# Reading a Nanobody's Grip on Type-4 Uracil-DNA Glycosylase

One tyrosine stands out on this target. It sits in a surface strand, and three separate residues of the starting binder meet there. The target is a type-4 uracil-DNA glycosylase from Legionellaceae, an enzyme that removes uracil from DNA. The binder is a nanobody.

Target: MSDVLNNYYLQTMGIEVWVMRESTPSCEKHLAALADEVASCVRCSLHKTRTQTVFSRGNPKAKLMIIGEAPGFYEDQKGQPFVGKAGLLLNKMIRSIEMTENDIYIANVLKCRPPNNRDPALEEISQCSSFLTRQIQLIKPHLILALGRFAGQFLLDKPLPLKQLRNHIHYYDNTPFIVSYHPAYLLRNPSDKKKAYIDWLAVKNFLLDYGQ

Starting binder: QVQLVESGGGLVQTGGSLRLSCAASGRTFSLGVMGWFRQAPGKEREFVSSIMFPGGRTFYANSVKGRFTISRDNAKNTVYLQMNSLKAEDTAVYYCAAAQKIPFFPNIAKNYEYWGQGTQVTVSS

Predicted starting complex, target first:
């Protein structure tokens, strides 16, 4: 029976269509199904050395999606992105633009930890990145903040250095994105926190003007 | 080289409306942003509105929100500024501006690479 016929039948019985519109949106159901698919993924060799996959944290209805590179040791252990020292700095940066966990959605390009926290291999990105693409399509964020060169290069599909990725608004399909420093880099290079602050102000400014 | 040509300026009474147009012409390239700035006599040039070509996101100065609407022709490098409920303080030369790359702060004039010659808008009381 088609959805149009079902709606007609319900309306003629005096049942308001509001109940059908208030049912769980397909976004949350599809996101949960995607999380299950990621949890059992064996596409690349990283599944052999991970403790578990790292899917996301935060609010799937958030306007801001933050994209990092790959899980580290603590993320692999806890199953959540950005929960180590870099995650603590990230939380401070989120608060600096007056946002909380409910205002953001966080995910990485890779869902599995590379051994010894090495940089992701191109083959691993190629085999894993479709999960991130599907997350972006489901979350439909108003803005993406890419943290570091790998996330920025992935979204732009160009091997540009971070200097050329920063200071401009880019697009991934119809979704705008900004590239900034990864918090792990900022922990090692605190003098660049001033430059990162400019990037985060751009995020704040963009989101305040959203909805026009 | 890129040329920006404004049109649609003129004289209008308070409360009236005008529609400005800006067409980009010249060598083939993709523009990322186009927008409008204005300059009244004795004042600095100020941001009015801009539109990002990918996605169509718009930005407005607080002084014009709700009265002005920026839009674009999807088939062309052309933008329009619909100005409603005009006030005497809207009197200025209106300049079209454009850039290839989308700046973080589209309200800052130095972030724009190309500029039109301007069109006069005069709002009489």
């Amino acid at each position: 029976m088609s959805d149009v016929l079902n709606n007609y039948y319900l309306q003629t019985m005096g049942i308001e269509v509001w109940v059908m519109r208030e049912s769980t949106p397909s976004c949350e159901k599809h996101l949960a199904a995607l999380a299950d698919e990621v949890a059992s993924c064996v596409r690349c060799s990283l599944h052999k050395t991970r403790t578990q996959t790292v899917f996301s944290r935060g609010n799937p209805k958030a306007k801001l999606m933050i994209i990092g590179e790959a899980p580290g040791f603590y993320e692999d252990q806890k199953g959540q992105p950005f929960v180590g020292k870099a995650g603590l700095l990230l939380n401070k940066m989120i608060r600096s633009i007056e946002m909380t966990e409910n205002d953001i959605y966080i995910a990485n390009v890779l869902k599995c930890r590379p051994p010894n926290n090495r940089d992701p291999a191109l083959e691993e990105i190629s085999q894993c990145s479709s999960f991130l693409t599907r997350q972006i399509q489901l979350i439909k964020p108003h803005l993406i903040l890419a943290l570091g060169r790998f996330a920025g290069q992935f979204l732009l599909d160009k091997p540009l250095p971070l200097k050329q990725l920063r200071n401009h608004i880019h697009y991934y399909d119809n979704t705008p994105f900004i590239v900034s420093y990864h918090p792990a880099y900022l922990l090692r290079n605190p003098s660049d926190k001033k430059k990162a602050y400019i990037d985060w102000l751009a995020v704040k400014n963009f989101l305040l003007d959203y909805g026009q | 080289q890129v040329q920006l040509v404004e049109s649609g300026g003129g004289l209008v009474q308070t409360g009236g409306s005008l529609r400005l147009s800006c067409a980009a012409s010249g060598r083939t390239f993709s523009l990322g942003v186009m927008g409008w700035f204005r300059q009244a006599p004795g004042k600095e040039r100020e941001f009015v509105s801009s539109i990002m070509f990918p996605g169509g996101r718009t930005f407005y100065a607080n002084s014009v929100k709700g009265r002005f609407t920026i839009s674009r022709d999807n088939a062309k490098n052309t933008v329009y500024l619909q100005m409603n409920s005009l006030k005497a303080e809207d009197t200025a030369v209106y300049y079209c501006a454009a850039a290839q790359k989308i700046p973080f702060f589209p309200n800052i004039a130095k972030n724009y690479e190309y500029w039109g010659q301007g069109t006069q808008v005069t709002v009489s009381s």

Numbering runs sequentially along each chain as shown, not by an antibody scheme. Structures and outcomes alike are computed: they are what a prediction model expects, and real binding may differ.

The tyrosine is the target's Y171. In the starting binder, M52 and P54 of CDR2 and I102 of CDR3 all lie against it, and P54 adds a backbone hydrogen bond. I102 also pairs backbone to backbone with the target's I169. Nearby, the binder's R57 reaches the backbone of the target's F206 and D209, K101 covers H168, and F104 settles among N167, H168, I169, I178 and A202. Each mutant below is compared with the incumbent, the best design so far.

## 1. P54L + P103W + F105Y

Q: Does P54L + P103W + F105Y weaken or strengthen predicted binding to the target?

A: Weakens, by prediction, so the starting design remains the incumbent. P54, in CDR2, had lain against the target's Y171 and bonded to it through its backbone. In CDR3, P103 and F105 had only slight contact with I169 and N205. The model cannot place this mutant reliably, so its new contacts can't be read. Leucine and tryptophan are both bulkier than proline, and crowding may contribute, but the three substitutions can't be separated.

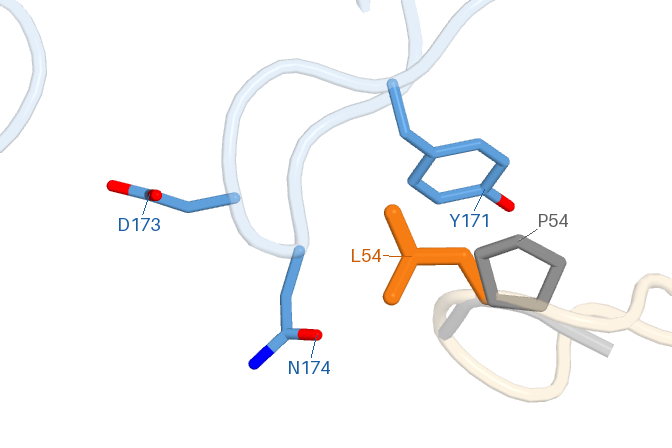
P54L laid onto the earlier design's pose, near target residues Y171, D173 and N174, with the old side chain gray, the new one orange and the target blue. Only one of the repeated predictions is pictured each time, with dashes for its possible hydrogen bonds; some don't hold up in repeat predictions, and the text doesn't count them.

## 2. M52L + K101L

Q: How would binding to the target shift if the binder took on M52L + K101L?

A: It would probably strengthen, and this mutant becomes the incumbent. In CDR2, M52 had rested on the target's I169, Y171 and F206; L52 makes only light contact with Y171 and F206. In CDR3, L101 covers H168 much as K101 did. The contacts don't explain the gain, since one side chain touches less and the other about the same.

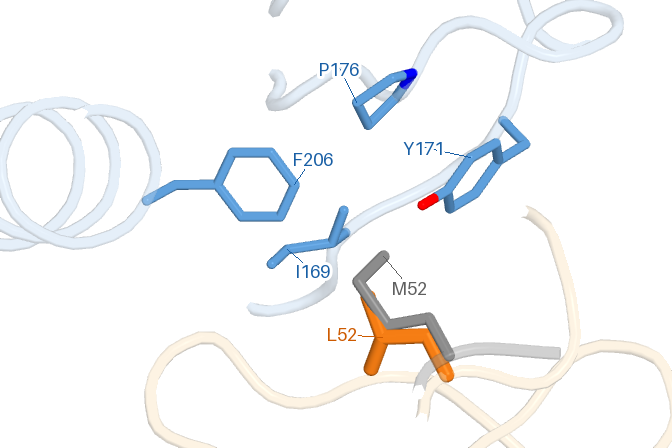
M52L in close-up, with target residues I169, Y171, P176 and F206.

## 3. L52F + R57N

Q: Characterise the effect of L52F + R57N on binding to the target.

A: Neutral: predicted binding is about unaltered, and the incumbent stays. The two CDR2 substitutions pull on different contacts. F52 presses more fully on the target's I169, Y171 and F206 than L52 does. N57 gives up R57's hydrogen bonds to the backbone of F206 and D209, along with its packing there and on Y210, but gains one to Y171. Perhaps the larger aromatic surface offsets the lost arginine contacts; the pair can't show which matters more.

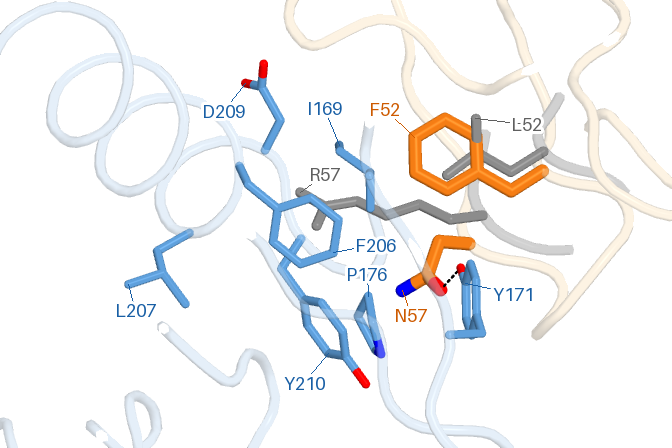
R57N and L52F in close-up, with target residues I169, Y171, P176, F206, L207, D209 and Y210.

## 4. R57L + T58E + F105S

Q: Categorise R57L + T58E + F105S: affinity-enhancing, affinity-reducing, or affinity-neutral.

A: Affinity-reducing, by prediction, so the incumbent is unchanged. R57 had bonded to the backbone of the target's F206 and D209; its neighbour T58 had no steady contact, and F105 in CDR3 lightly met A202 and N205. The mutant has no dependable modelled pose. Leucine's side chain cannot form hydrogen bonds, which may be part of the cost, though any of the three substitutions could share the blame.

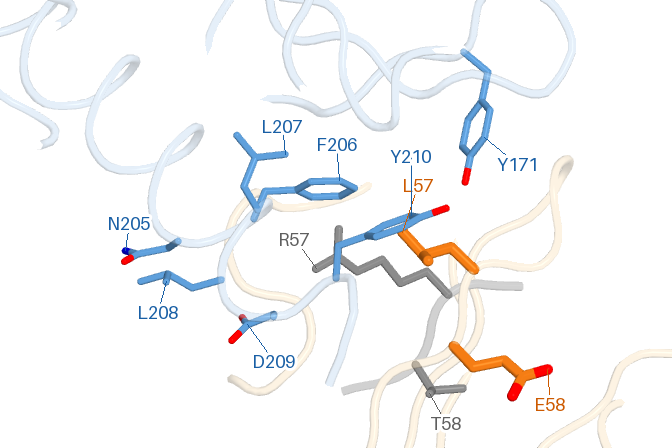
R57L and T58E in close-up, with target residues Y171, N205, F206, L207, L208, D209 and Y210.

## 5. P54F + R57K

Q: If it isn't too much trouble, could you let me know whether P54F + R57K is likely to hurt the interaction with the target?

A: Yes, it likely hurts it, and by a wide margin; the incumbent holds. P54 had met the target's Y171 with both its side chain and its backbone, while R57 had held the backbone of F206 and D209. The model gives no trustworthy placement for the replacements. Lysine keeps arginine's positive charge, so charge at position 57 is evidently not enough to rescue this pair.

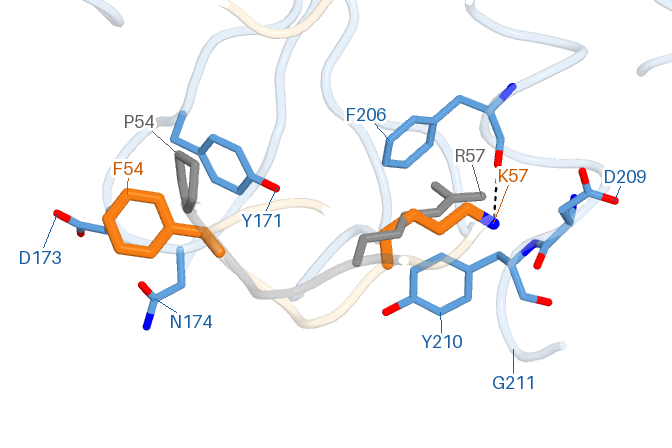
R57K and P54F in close-up, with target residues Y171, D173, N174, F206, D209, Y210 and G211.

## 6. L52S + R57Y + L101V

Q: What happens to binding if we go with L52S + R57Y + L101V?

A: Binding is predicted to get much weaker, and the incumbent stands. Three contact points change together: L52 beside the target's Y171 and F206, R57 at the F206 and D209 backbone, and L101 over H168. The mutant's own contacts are too uncertain to read. Serine is small and polar where leucine offered a greasy surface, a plausible part of the loss, but nothing here isolates it.

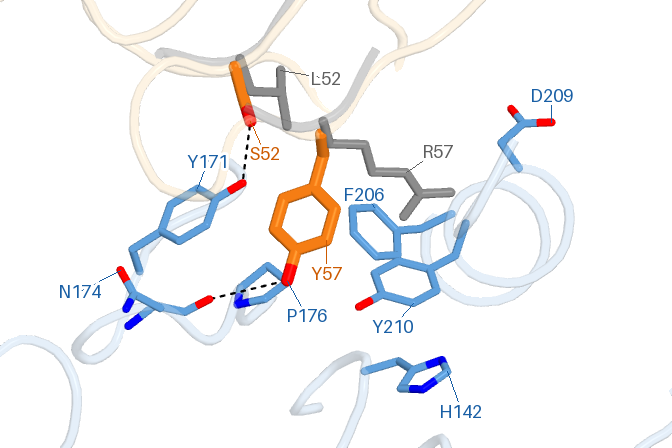
R57Y and L52S in close-up, with target residues H142, Y171, N174, P176, F206, D209 and Y210.

## 7. P54D + L101R

Q: Does P54D + L101R weaken or strengthen predicted binding to the target?

A: Weakens, and severely, by prediction; the incumbent is kept. P54 had rested on the target's Y171, and L101 on H168. No reliable pose shows what D54 and R101 do instead. Aspartate puts a charge where an uncharged side chain had lain against a tyrosine, which may suit the spot poorly. The effect of R101 can't be told apart from it.

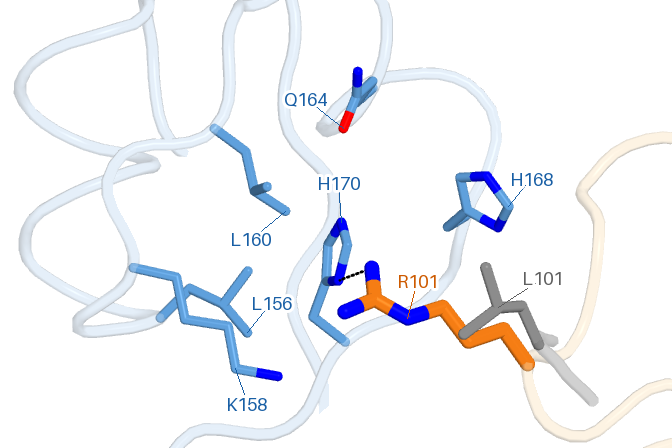
L101R in close-up, with target residues L156, K158, L160, Q164, H168 and H170.

## 8. F29S + L101Q + F104Y

Q: How would binding to the target shift if the binder took on F29S + L101Q + F104Y?

A: It would probably strengthen by a large margin, and this mutant becomes the incumbent. S29, in CDR1, has no steady target contact, and neither did F29. Q101 still covers the target's H168 and adds a hydrogen bond to it. Y104 keeps the aromatic contacts of F104, reaches I198 as well, and bonds to D199 and the backbone of N167. Tyrosine is phenylalanine plus a polar hydroxyl, so the new bonds make chemical sense, but the credit belongs to the trio.

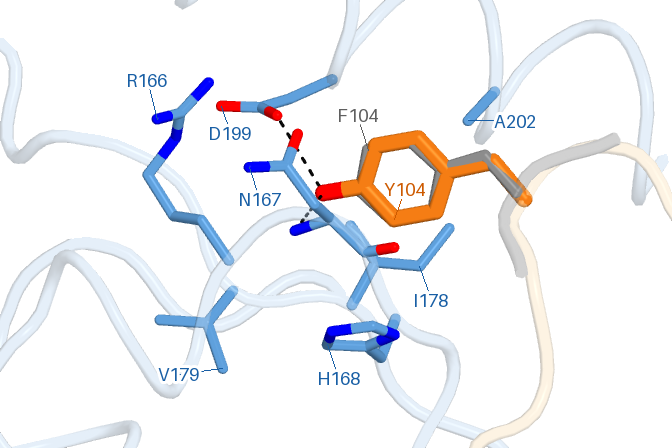
F104Y in close-up, with target residues R166, N167, H168, I178, V179, D199 and A202.

## 9. L52Y + Y104H

Q: Characterise the effect of L52Y + Y104H on binding to the target.

A: Unfavourable: predicted binding suffers badly, and the incumbent remains. L52 had been lying on the target's Y171 and F206, while Y104 filled the pocket of contacts around N167, H168, I178, I198, D199 and A202. The mutant's pose is not dependable. Histidine is aromatic but smaller than tyrosine and may fill that space less well; L52Y could equally be at fault.

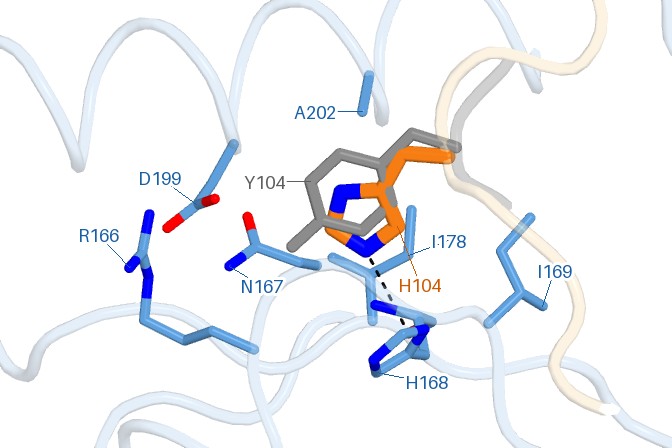
Y104H in close-up, with target residues R166, N167, H168, I169, I178, D199 and A202.

## 10. Q101K + F105W

Q: Categorise Q101K + F105W: affinity-enhancing, affinity-reducing, or affinity-neutral.

A: Affinity-neutral, by prediction; the incumbent is not replaced. K101 still lies over the target's H168 but loses Q101's hydrogen bond. W105 keeps its hold on A202 and exchanges N205 for I198. Elsewhere, the binder's R57 gains contact with D209, including a bond to its backbone. These gains and losses may roughly cancel, with one large aromatic standing in for another at position 105.

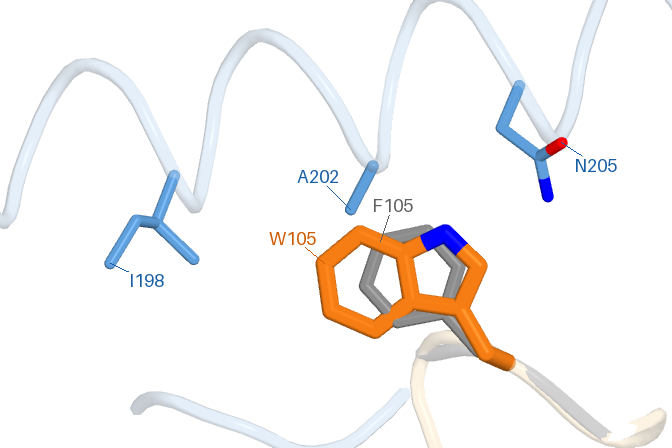
F105W in close-up, with target residues I198, A202 and N205.

## 11. P103G

Q: If it isn't too much trouble, could you let me know whether P103G is likely to hurt the interaction with the target?

A: No, the predicted interaction probably stays the same, and so does the incumbent. P103 grazed the target's I169; G103 grazes I169 and N167. Around it, F105 picks up L201, while L52 loses Y171 and Q101 loses its bond to H168. With so little contact at 103 to begin with, trimming the side chain probably costs little.

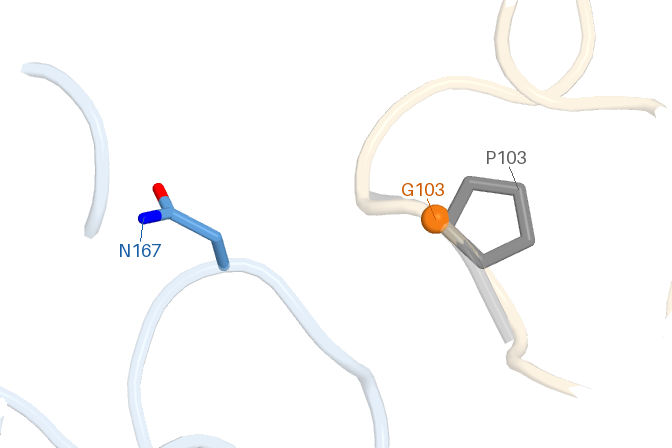
P103G in close-up, with target residue N167.

## 12. R57N

Q: What happens to binding if we go with R57N?

A: It is predicted to improve, and the mutant becomes the incumbent. R57 had bonded to the backbone of the target's F206 and lain against F206 and Y210. N57 keeps F206 and forms a hydrogen bond to Y171 instead. F105 also gains L201, while P54 loses its backbone bond to Y171. Only one residue changes, so the gain belongs to R57N in this background. A short, uncharged polar side chain seems to suit this place beside the tyrosine.

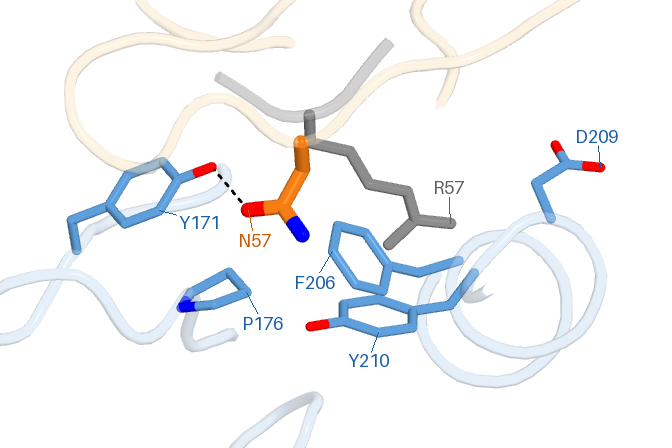
R57N in close-up, with target residues Y171, P176, F206, D209 and Y210.

## 13. F105Y + P106Y

Q: Does F105Y + P106Y weaken or strengthen predicted binding to the target?

A: Strengthens, by prediction, and this mutant takes over as the incumbent. Both residues are in CDR3. Y105 stays on the target's N205 but lets go of L201 and A202. P106 had only grazed N205; Y106 lies on I169 and hydrogen-bonds to D209. Tyrosine brings both an aromatic ring and a polar group, so Y106 is the likelier source of the gain, though the pair was not split.

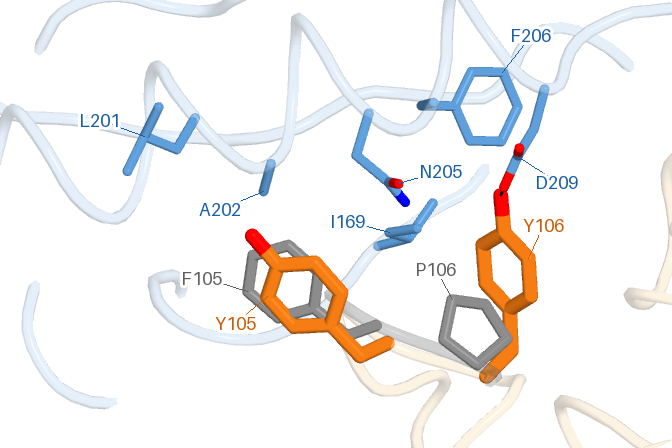
F105Y and P106Y in close-up, with target residues I169, L201, A202, N205, F206 and D209.

## 14. Y104N

Q: How would binding to the target shift if the binder took on Y104N?

A: It would likely weaken greatly, so the incumbent stays. N104 pairs with the target's N167 backbone to backbone and still meets N167, H168, I178 and A202, but Y104's contact with I198 and its packing and hydrogen bond at D199 are gone. Q101 also loses its bond to H168, despite small gains around CDR2. Asparagine is smaller and has no aromatic ring, which probably explains much of the loss. Here the substitution stands alone.

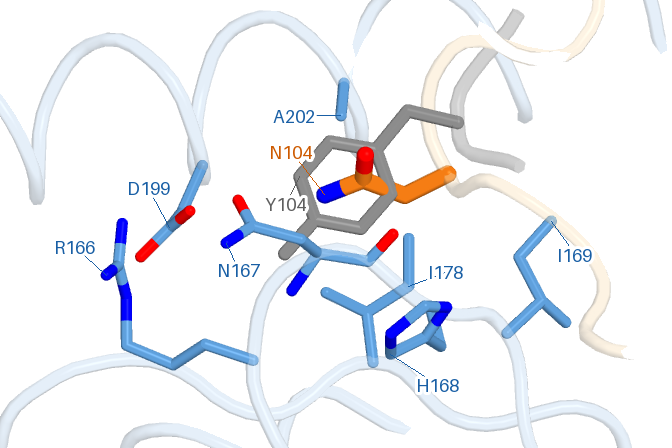
Y104N in close-up, with target residues R166, N167, H168, I169, I178, D199 and A202.

## 15. P54S + N57R

Q: Characterise the effect of P54S + N57R on binding to the target.

A: Unfavourable: predicted binding suffers heavily, and the incumbent is retained. S54 still lies on the target's Y171 and even bonds to it through its backbone. R57 gives up N57's hydrogen bond to Y171 and rests on Y210, while Y106 gains packing on D209. The lost polar contact may matter, but the contacts alone don't account for so large a drop.

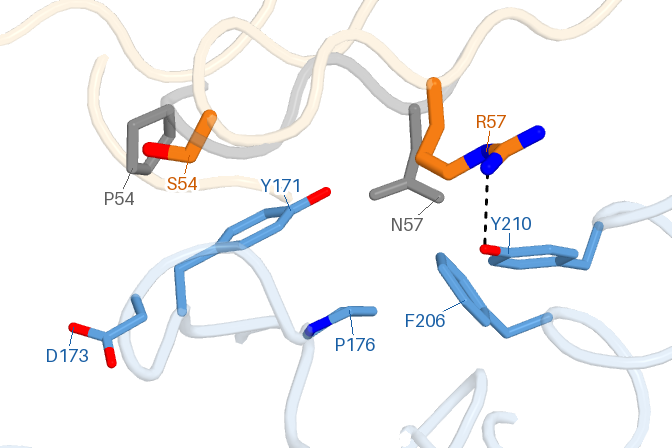
N57R and P54S in close-up, with target residues Y171, D173, P176, F206 and Y210.

## The design that remains

The overall best is the mutant from trial 13. It differs from the start by F29S, M52L, R57N, K101Q, F104Y, F105Y and P106Y, and is predicted to bind far better, with a confidently modelled interface.

Final binder: QVQLVESGGGLVQTGGSLRLSCAASGRTSSLGVMGWFRQAPGKEREFVSSILFPGGNTFYANSVKGRFTISRDNAKNTVYLQMNSLKAEDTAVYYCAAAQQIPYYYNIAKNYEYWGQGTQVTVSS

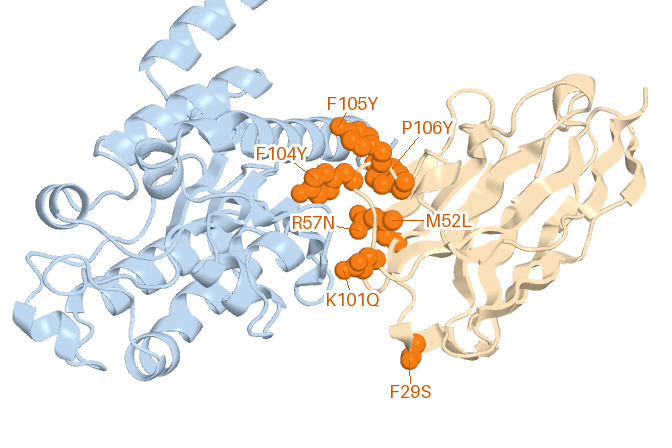
The whole final complex, with the target pale blue, the binder pale orange, and the side chains that differ from the start as orange spheres.

## What this target wants from a binder

The predictions favor a tyrosine at 104 above all. It combines aromatic contact across the target's N167, H168, I178, I198 and A202 with hydrogen bonds to D199 and the N167 backbone. Asparagine there is costly on its own; histidine fails too, but in company.

Around the target's Y171, they favor a small polar residue at 57. Asparagine helps alone in the later background, though paired with L52F earlier it made no difference. Leucine, lysine and tyrosine at 57 appear only in losing combinations, as does the return to arginine. Position 52 seems to want a greasy side chain: leucine serves, phenylalanine is tolerated, and serine and tyrosine fall in losing groups. Proline at 54 is best left alone, since leucine, phenylalanine, aspartate and serine all accompany losses, though never by themselves.

Over the target's H168, glutamine at 101 adds a hydrogen bond, but lysine and leucine are workable, so that bond looks helpful rather than essential. Valine and arginine there remain doubtful. Position 105 accepts large aromatics, while 106 appears to gain from a tyrosine that can reach I169 and D209. Position 103 matters little when cut to glycine. I102, paired with the target's I169 throughout, was never varied, so its worth is untested.

What to avoid, then, is shrinking the aromatic at 104, disturbing P54, or putting a bulky or charged side chain at 57 in the final background.